Q: How does a small helical binder grip a surface where oily phenylalanine and valine side chains lie beside charged aspartate and glutamate? That is the problem posed by this site on a response regulator receiver domain-containing protein from Chitinophaga niabensis.

The target sequence is: MAQTYTSILIVDDDIDDAEMFQDALHFVDASVRCIFSKDGVAALKLLETSPQENLPDLIVLDMNMPRMNGKQCLQKIKASHKLSDIPVIIYSTSQLEEDVKQTHQMGALNFITKPSKFSDLVTIAKEILEGRCAFPS

The starting binder is: SPSAEARDELARRMGEELGLSPAELLERIRRILRANPYGEELVDRLARRFGFSPSARDEFLREARQ

Predicted structure:
């Protein structure tokens, strides 16, 4: 089965969360390229300066970050002609239904509440990489 | 032997948490070690998350490298 995503940008100011997500992705497919940014400002700079052919094919975006939160970052990504076609998954400790609805309306592919168990994160990573992780149409 | 037994228990417990048989887990780890330059660090982090001894972890890694 062909992989849906091969190059993923993870934007998260919590290094432990970012590392755990990378580990789950690599447990499922060790060849996936993972790129890290510690906040939305750094992520946008990287994305805007990268050649089109080097852009990630998926962005996993934390909500609660200093300087620029995930909603602000999502808005800027979706407003950019260069970046708007890159799917964005929100990855957050938030369980608020309002956050889920708002990010969906802003064009996020999905909203995932950060799980507490690594095995749950591996299940999520498998769904992402197999192309089964999107809001219902 | 005690180290082979500890290795087998590690594989069983990790596999149960991850939904894999011991054989499936071992093959997945071998694939990671072949394909990913950080594969040993990944296995280290997994073993620590499951609370396994350094000797059980080292024996599991030795088997996976074969």
């Amino acid at each position: 089965m062909a992989q849906t995503y091969t190059s993923i940008l993870i934007v998260d100011d919590d290094i432990d969360d970012a590392e755990m997500f990378q580990d789950a992705l690599h447990f499922v497919d060790a060849s996936v390229r993972c790129i890290f940014s510690k906040d939305g400002v750094a992520a946008l700079k990287l994305l805007e300066t990268s050649p089109q052919e080097n852009l990630p094919d998926l962005i996993v975006l934390d909500m609660n970050m200093p300087r620029m939160n995930g909603k602000q970052c999502l808005q800027k990504i979706k407003a950019s002609h260069k970046l708007s076609d890159i799917p964005v998954i929100i990855y957050s400790t938030s369980q608020l239904e309002e956050d889920v609805k708002q990010t969906h309306q802003m064009g996020a592919l999905n909203f995932i509440t950060k799980p507490s168990k690594f095995s749950d994160l591996v299940t999520i990573a498998k769904e992402i990489l197999e192309g089964r992780c999107a809001f219902p149409s | 032997s005690p180290s082979a037994e500890a290795r087998d228990e590690l594989a069983r417990r990790m596999g149960e948490e991850l939904g894999l048989s011991p054989a499936e887990l071992l093959e997945r780890i071998r694939r990671i070690l072949r394909a990913n330059p950080y594969g040993e660090e990944l296995v280290d982090r997994l073993a620590r998350r499951f609370g396994f001894s350094p000797s059980a972890r080292d024996e599991f890694l030795r088997e996976a490298r074969q």

A: It has to cover the oily groups while giving the polar ones partners. All structures and binding effects here are inferred by computation, not observed. Each step makes one or more substitutions in the current lead, the best design so far, and is judged against it.

Q: Binder L42, in helix 3, rests against target D23 and H26. True or false: L42Y changes predicted binding very little.

A: False; predicted binding deteriorates sharply. No reliable bound arrangement emerges, so the tyrosine has no contacts to inspect. Its larger ring may be hard to accommodate in this design. The starting binder remains the current lead.

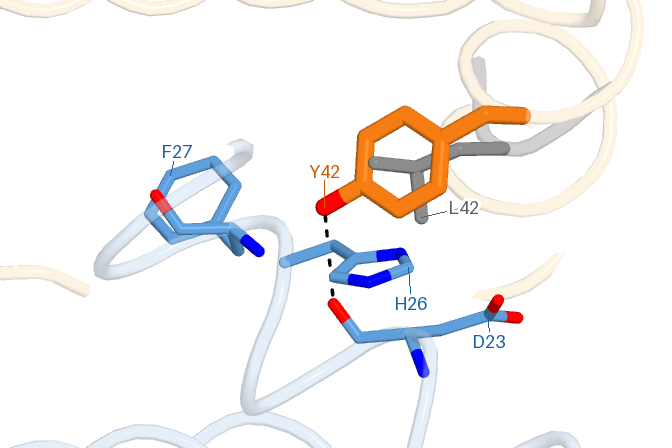
Binder L42Y is shown beside target D23, H26 and F27, with the old side chain gray, the new one orange and target residues blue. Only one of the repeated predictions is pictured each time, with dashes for its possible hydrogen bonds; only those that persist from model to model count as bonds in the text.

Q: Binder E17, in helix 1, grazes target S119, while F50, in helix 3, makes no lasting target contact. Do E17D and F50Y do anything to binding?

A: Yes, they are predicted to strengthen it, and both are carried forward. D17 lightly touches target K117 and S119, and Y50 brushes F118. The shorter acid may sit better near the lysine and serine, and the added hydroxyl extends the ring's reach, but neither substitution can be credited separately.

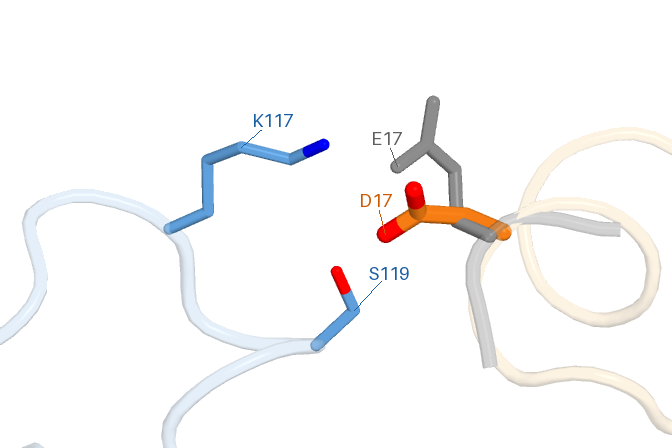
Binder E17D is shown with target K117 and S119.

Q: In helix 3, binder L42 lies against target D23 and H26, and L46 against F27 and F118. Could L42E with L46F give a tighter hold?

A: No, a much looser hold is predicted, with no dependable placement on the target. Glutamate would bring negative charge close to D23, and phenylalanine could crowd the two target rings. Either might be responsible, and the pair is dropped.

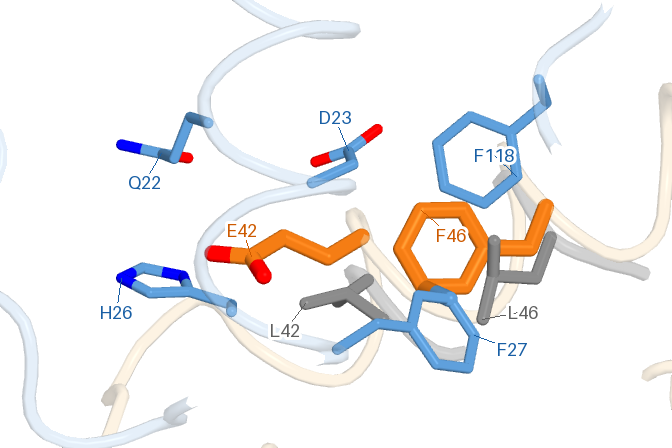
Binder L42E and L46F are shown with target Q22, D23, H26, F27 and F118.

Q: Binder R45, also in helix 3, forms a salt bridge with target D23, and Y50 brushes F118. Estimate whether R45K with Y50N improves, impairs or maintains binding.

A: It likely impairs it greatly, leaving the modelled complex uncertain. Lysine keeps the charge but lacks arginine's broad hydrogen-bonding tip, while asparagine gives up the aromatic ring. Both losses are plausible causes, and the current lead stays.

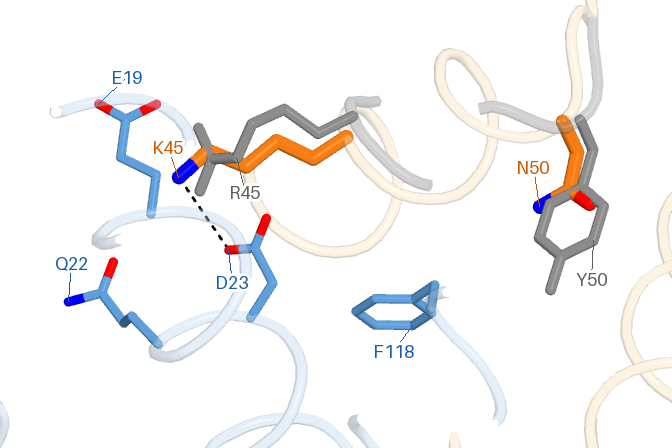
Binder R45K and Y50N are shown with target E19, Q22, D23 and F118.

Q: Binder I32, in helix 2, nestles against target F27 and A30. N36, in the following loop, hydrogen-bonds to H26 and the backbone of A30. True or false: I32W with N36W leaves predicted binding much as it is.

A: False; predicted binding falls steeply, and the binder finds no convincing position. Two tryptophans probably need more room than is available, and the one at 36 cannot reproduce asparagine's amide hydrogen bonds. Neither is kept.

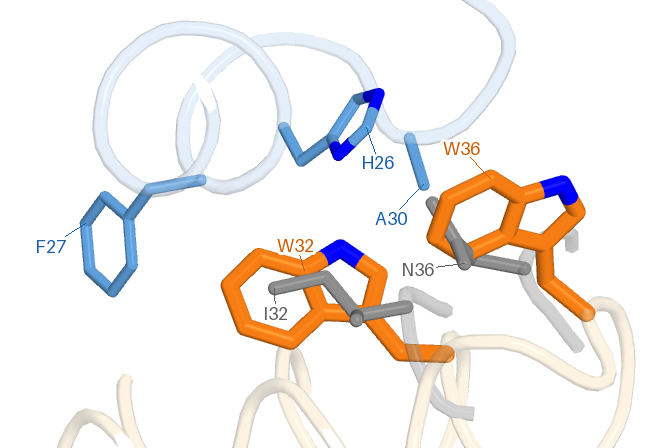
Binder I32W and N36W are shown with target H26, F27 and A30.

Q: Binder R28, in helix 2, leans on target F27 and hydrogen-bonds to its backbone, while Y50 skims F118. Do R28Q and Y50F affect binding at all?

A: Yes, they are predicted to weaken it, so both are set aside. Q28 preserves the packing and the backbone bond, and binder D17 gains a hydrogen bond to target S119, but F50 has no steady contact. Losing arginine's charge or tyrosine's reach may account for the decline.

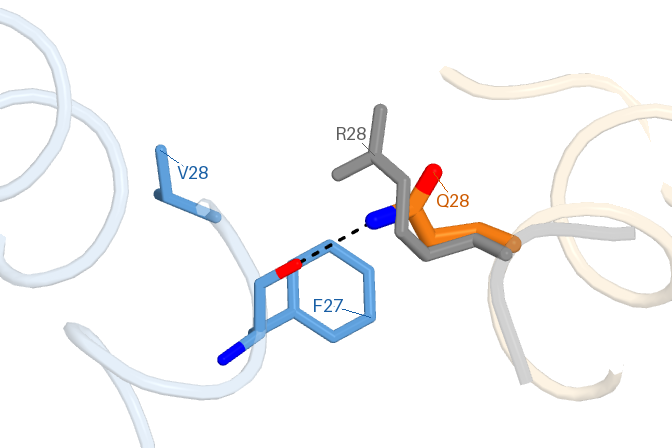
Binder R28Q is shown with target F27 and V28.

Q: Binder L18, in helix 1, contacts target F27, F118, S119 and V122, and I32 contacts F27 and A30. Could L18I with I32F tighten the hold?

A: No, the predicted hold is far looser, and no trustworthy complex forms. Both substitutions stay hydrophobic, so shape is the likelier problem: isoleucine branches closer to the backbone than leucine, and phenylalanine adds a rigid ring near F27. The current lead is unchanged.

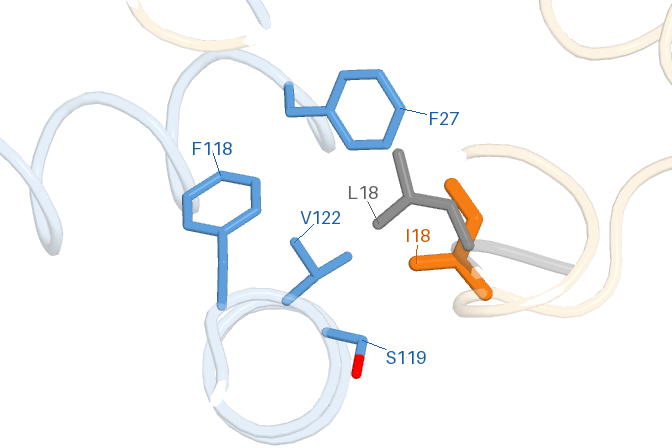
Binder L18I is shown with target F27, F118, S119 and V122.

Q: Binder L42 still rests on target D23 and H26, now in a design carrying D17 and Y50. Estimate whether L42Y improves, impairs or maintains binding here.

A: It likely maintains it. Y42 packs against D23 and hydrogen-bonds to its backbone. Binder D17 gains a hydrogen bond to target S119 and I32 meets H26, but N36 loses its hydrogen bond to H26. These gains and losses may cancel, and the substitution is not adopted. Its different showing in the starting binder suggests that the rest of the design matters.

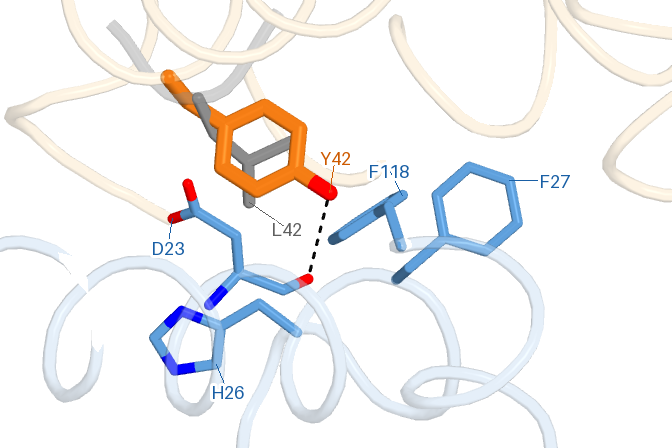
Binder L42Y is shown with target D23, H26, F27 and F118.

Q: Binder R28 engages both the side chain and backbone of target F27, and Y50 just reaches F118. True or false: R28N with Y50H makes little predicted difference.

A: False; predicted binding deteriorates badly, with no well-defined docking. Asparagine may be too short to reach the backbone as arginine and glutamine do, and histidine offers a smaller, more polar ring. The effects cannot be separated, and both are discarded.

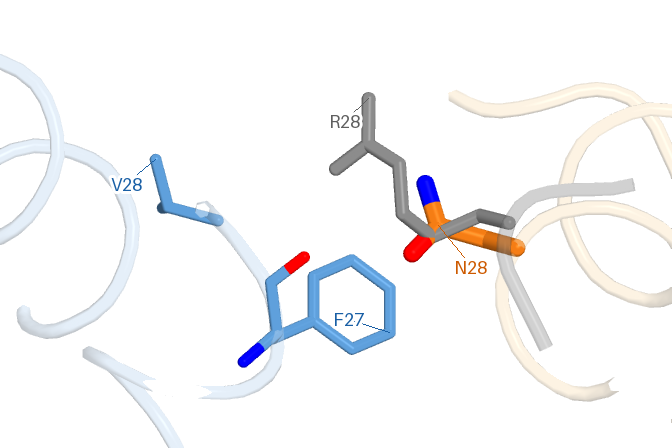
Binder R28N is shown with target F27 and V28.

Q: Binder A35, in helix 2, touches target A30. R49, in helix 3, forms a salt bridge with D23 and lies against F118. Do A35M and R49A change binding?

A: Yes, they are predicted to weaken it severely, and the binder's placement becomes unreliable. Alanine at 49 can supply neither the charge pairing nor the long side chain's packing. That is a plausible explanation, though methionine may contribute too. Neither goes forward.

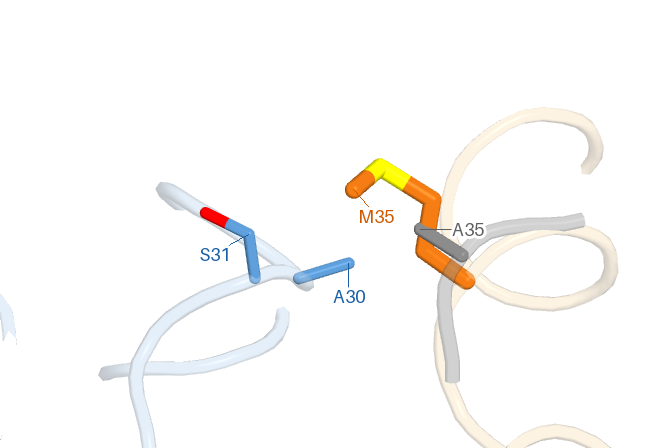
Binder A35M is shown with target A30 and S31.

Q: Binder L20, in the loop after helix 1, and L25, in helix 2, both press on target F27. Could L20K with L25F give a firmer grip?

A: No, the expected grip is much looser, with no credible bound structure. Lysine brings a charge to an oily contact, and phenylalanine may overfill the space around F27. Both leucines stay.

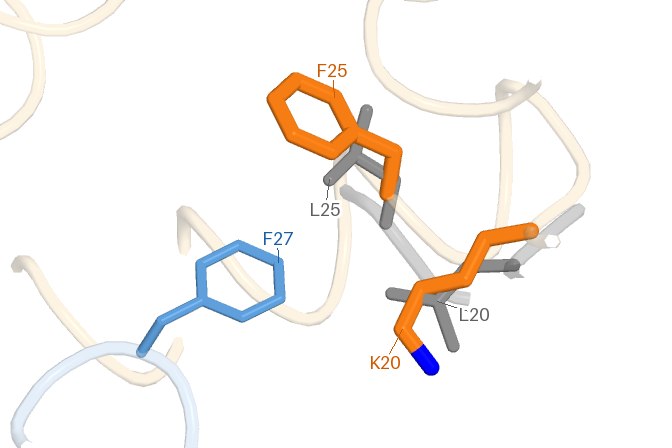
Binder L20K and L25F are shown with target F27.

Q: Binder L20 sits against target F27, and I32 against F27 and A30. Estimate whether L20R with I32L improves, impairs or maintains binding.

A: It likely impairs it heavily, and the predicted arrangement is unresolved. Arginine, like lysine, puts a charge beside F27, while leucine redistributes isoleucine's bulk. Either could disturb the fit, so the common thread at position 20 is only suggestive. The current lead stands.

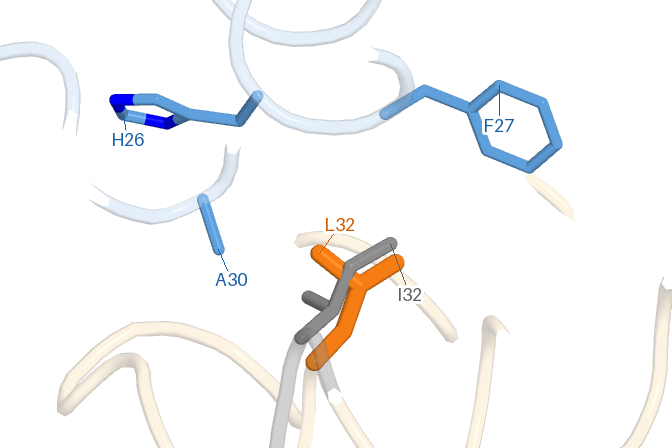
Binder I32L is shown with target H26, F27 and A30.

Q: Binder A35 touches target A30, while Y38, in the loop before helix 3, has no consistent target contact. True or false: A35I with Y38A hardly alters predicted binding.

A: False; predicted binding improves greatly, and this becomes the current lead. I35 covers both A30 and S31, while A38 still makes no steady contact. The larger hydrophobic side chain plausibly extends the interface over the target loop, although removing the tyrosine could help indirectly, and the two are not tested apart.

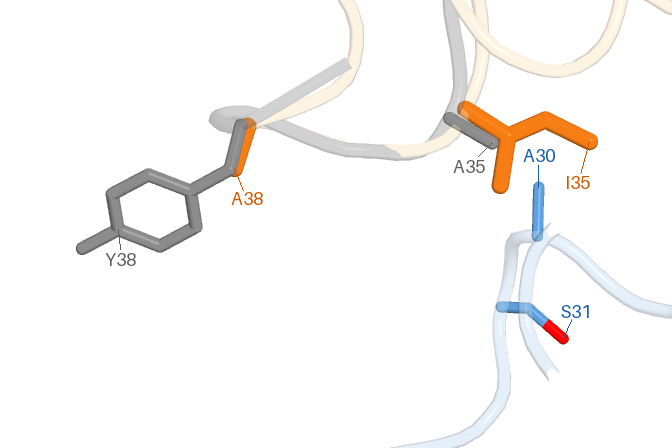
Binder A35I and Y38A are shown with target A30 and S31.

Q: Binder R28 still packs against target F27 and bonds to its backbone, and Y50 grazes F118. Do R28E and Y50F have any effect on binding?

A: Yes, they are predicted to weaken it considerably, and neither is retained. E28 loses the hydrogen bond and only skims F27, and F50 has no lasting contact. Binder L42 also comes off target H26, and L46 off F27. Glutamate cannot donate a hydrogen bond to a backbone carbonyl, which may loosen the wider interface, though Y50F could share the blame.

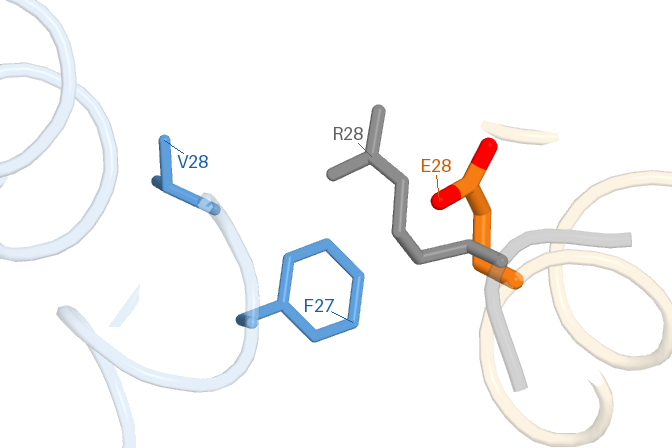
Binder R28E is shown with target F27 and V28.

Q: In the current lead, binder D17 lightly touches target S119, and L42 rests on H26. Could D17Q with L42Y produce a tighter hold?

A: No, a far looser hold is predicted, without a reliable binding position. Glutamine removes the negative charge near target K117, and tyrosine's fit already appears to depend on its surroundings. Either may matter, and the pair is left behind.

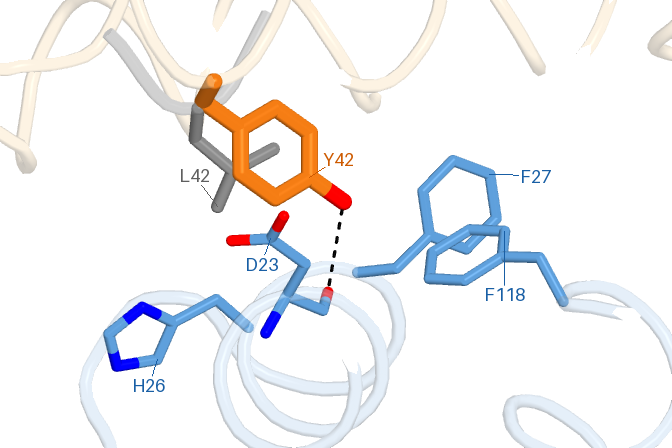
Binder L42Y is shown with target D23, H26, F27 and F118.

Q: Binder L42 keeps its contact with target H26. Estimate whether L42I alone improves, impairs or maintains binding.

A: It likely improves it, and the substitution is kept. I42 also rests on H26, while binder N36 stops packing against target A30 and R45 loses a salt bridge with E19. These contacts do not explain the gain, though isoleucine's different branching may suit the space better.

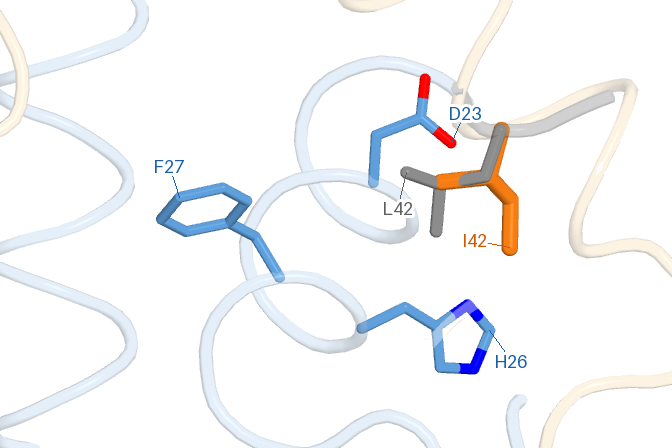
Binder L42I is shown with target D23, H26 and F27.

Q: Which design comes out best overall?

A: The one carrying E17D, A35I, Y38A, L42I and F50Y. Its predicted binding is far better than the starting binder's, and its interface is modelled with confidence.

Its sequence is: SPSAEARDELARRMGEDLGLSPAELLERIRRILRINPAGEEIVDRLARRYGFSPSARDEFLREARQ

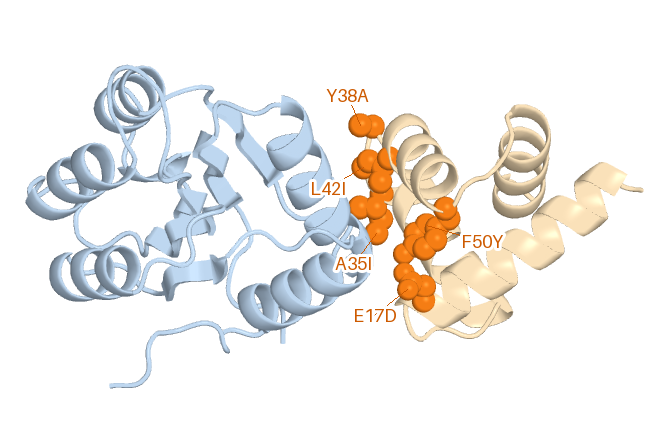
The final complex has the target in pale blue, the binder in pale orange and side chains that differ from the start as orange spheres.

Q: What does this target want from a binder?

A: The predictions favor a fitted aliphatic surface around target F27, supplied by binder L18, L20, L25 and I32, with L18 also reaching F118, S119 and V122. Binder L46 and Y50 cover F118. Isoleucine is favored at 42, against target H26, and at 35, against A30 and S31, where it comes paired with A38.

Around that surface, they favor well-placed polar groups. Binder R28 hydrogen-bonds to the backbone of target F27, N36 to H26 and the backbone of A30, and D17 to S119. Binder R45 and R49 pair with target D23.

They disfavor charge at binder position 20, acids at 28 or 42, shortening the interface arginines, and bulky rings at 25, 32, 36 or 46, while tyrosine at 42 is neutral at best. Most of these warnings come from paired substitutions, so they are less certain for any one position.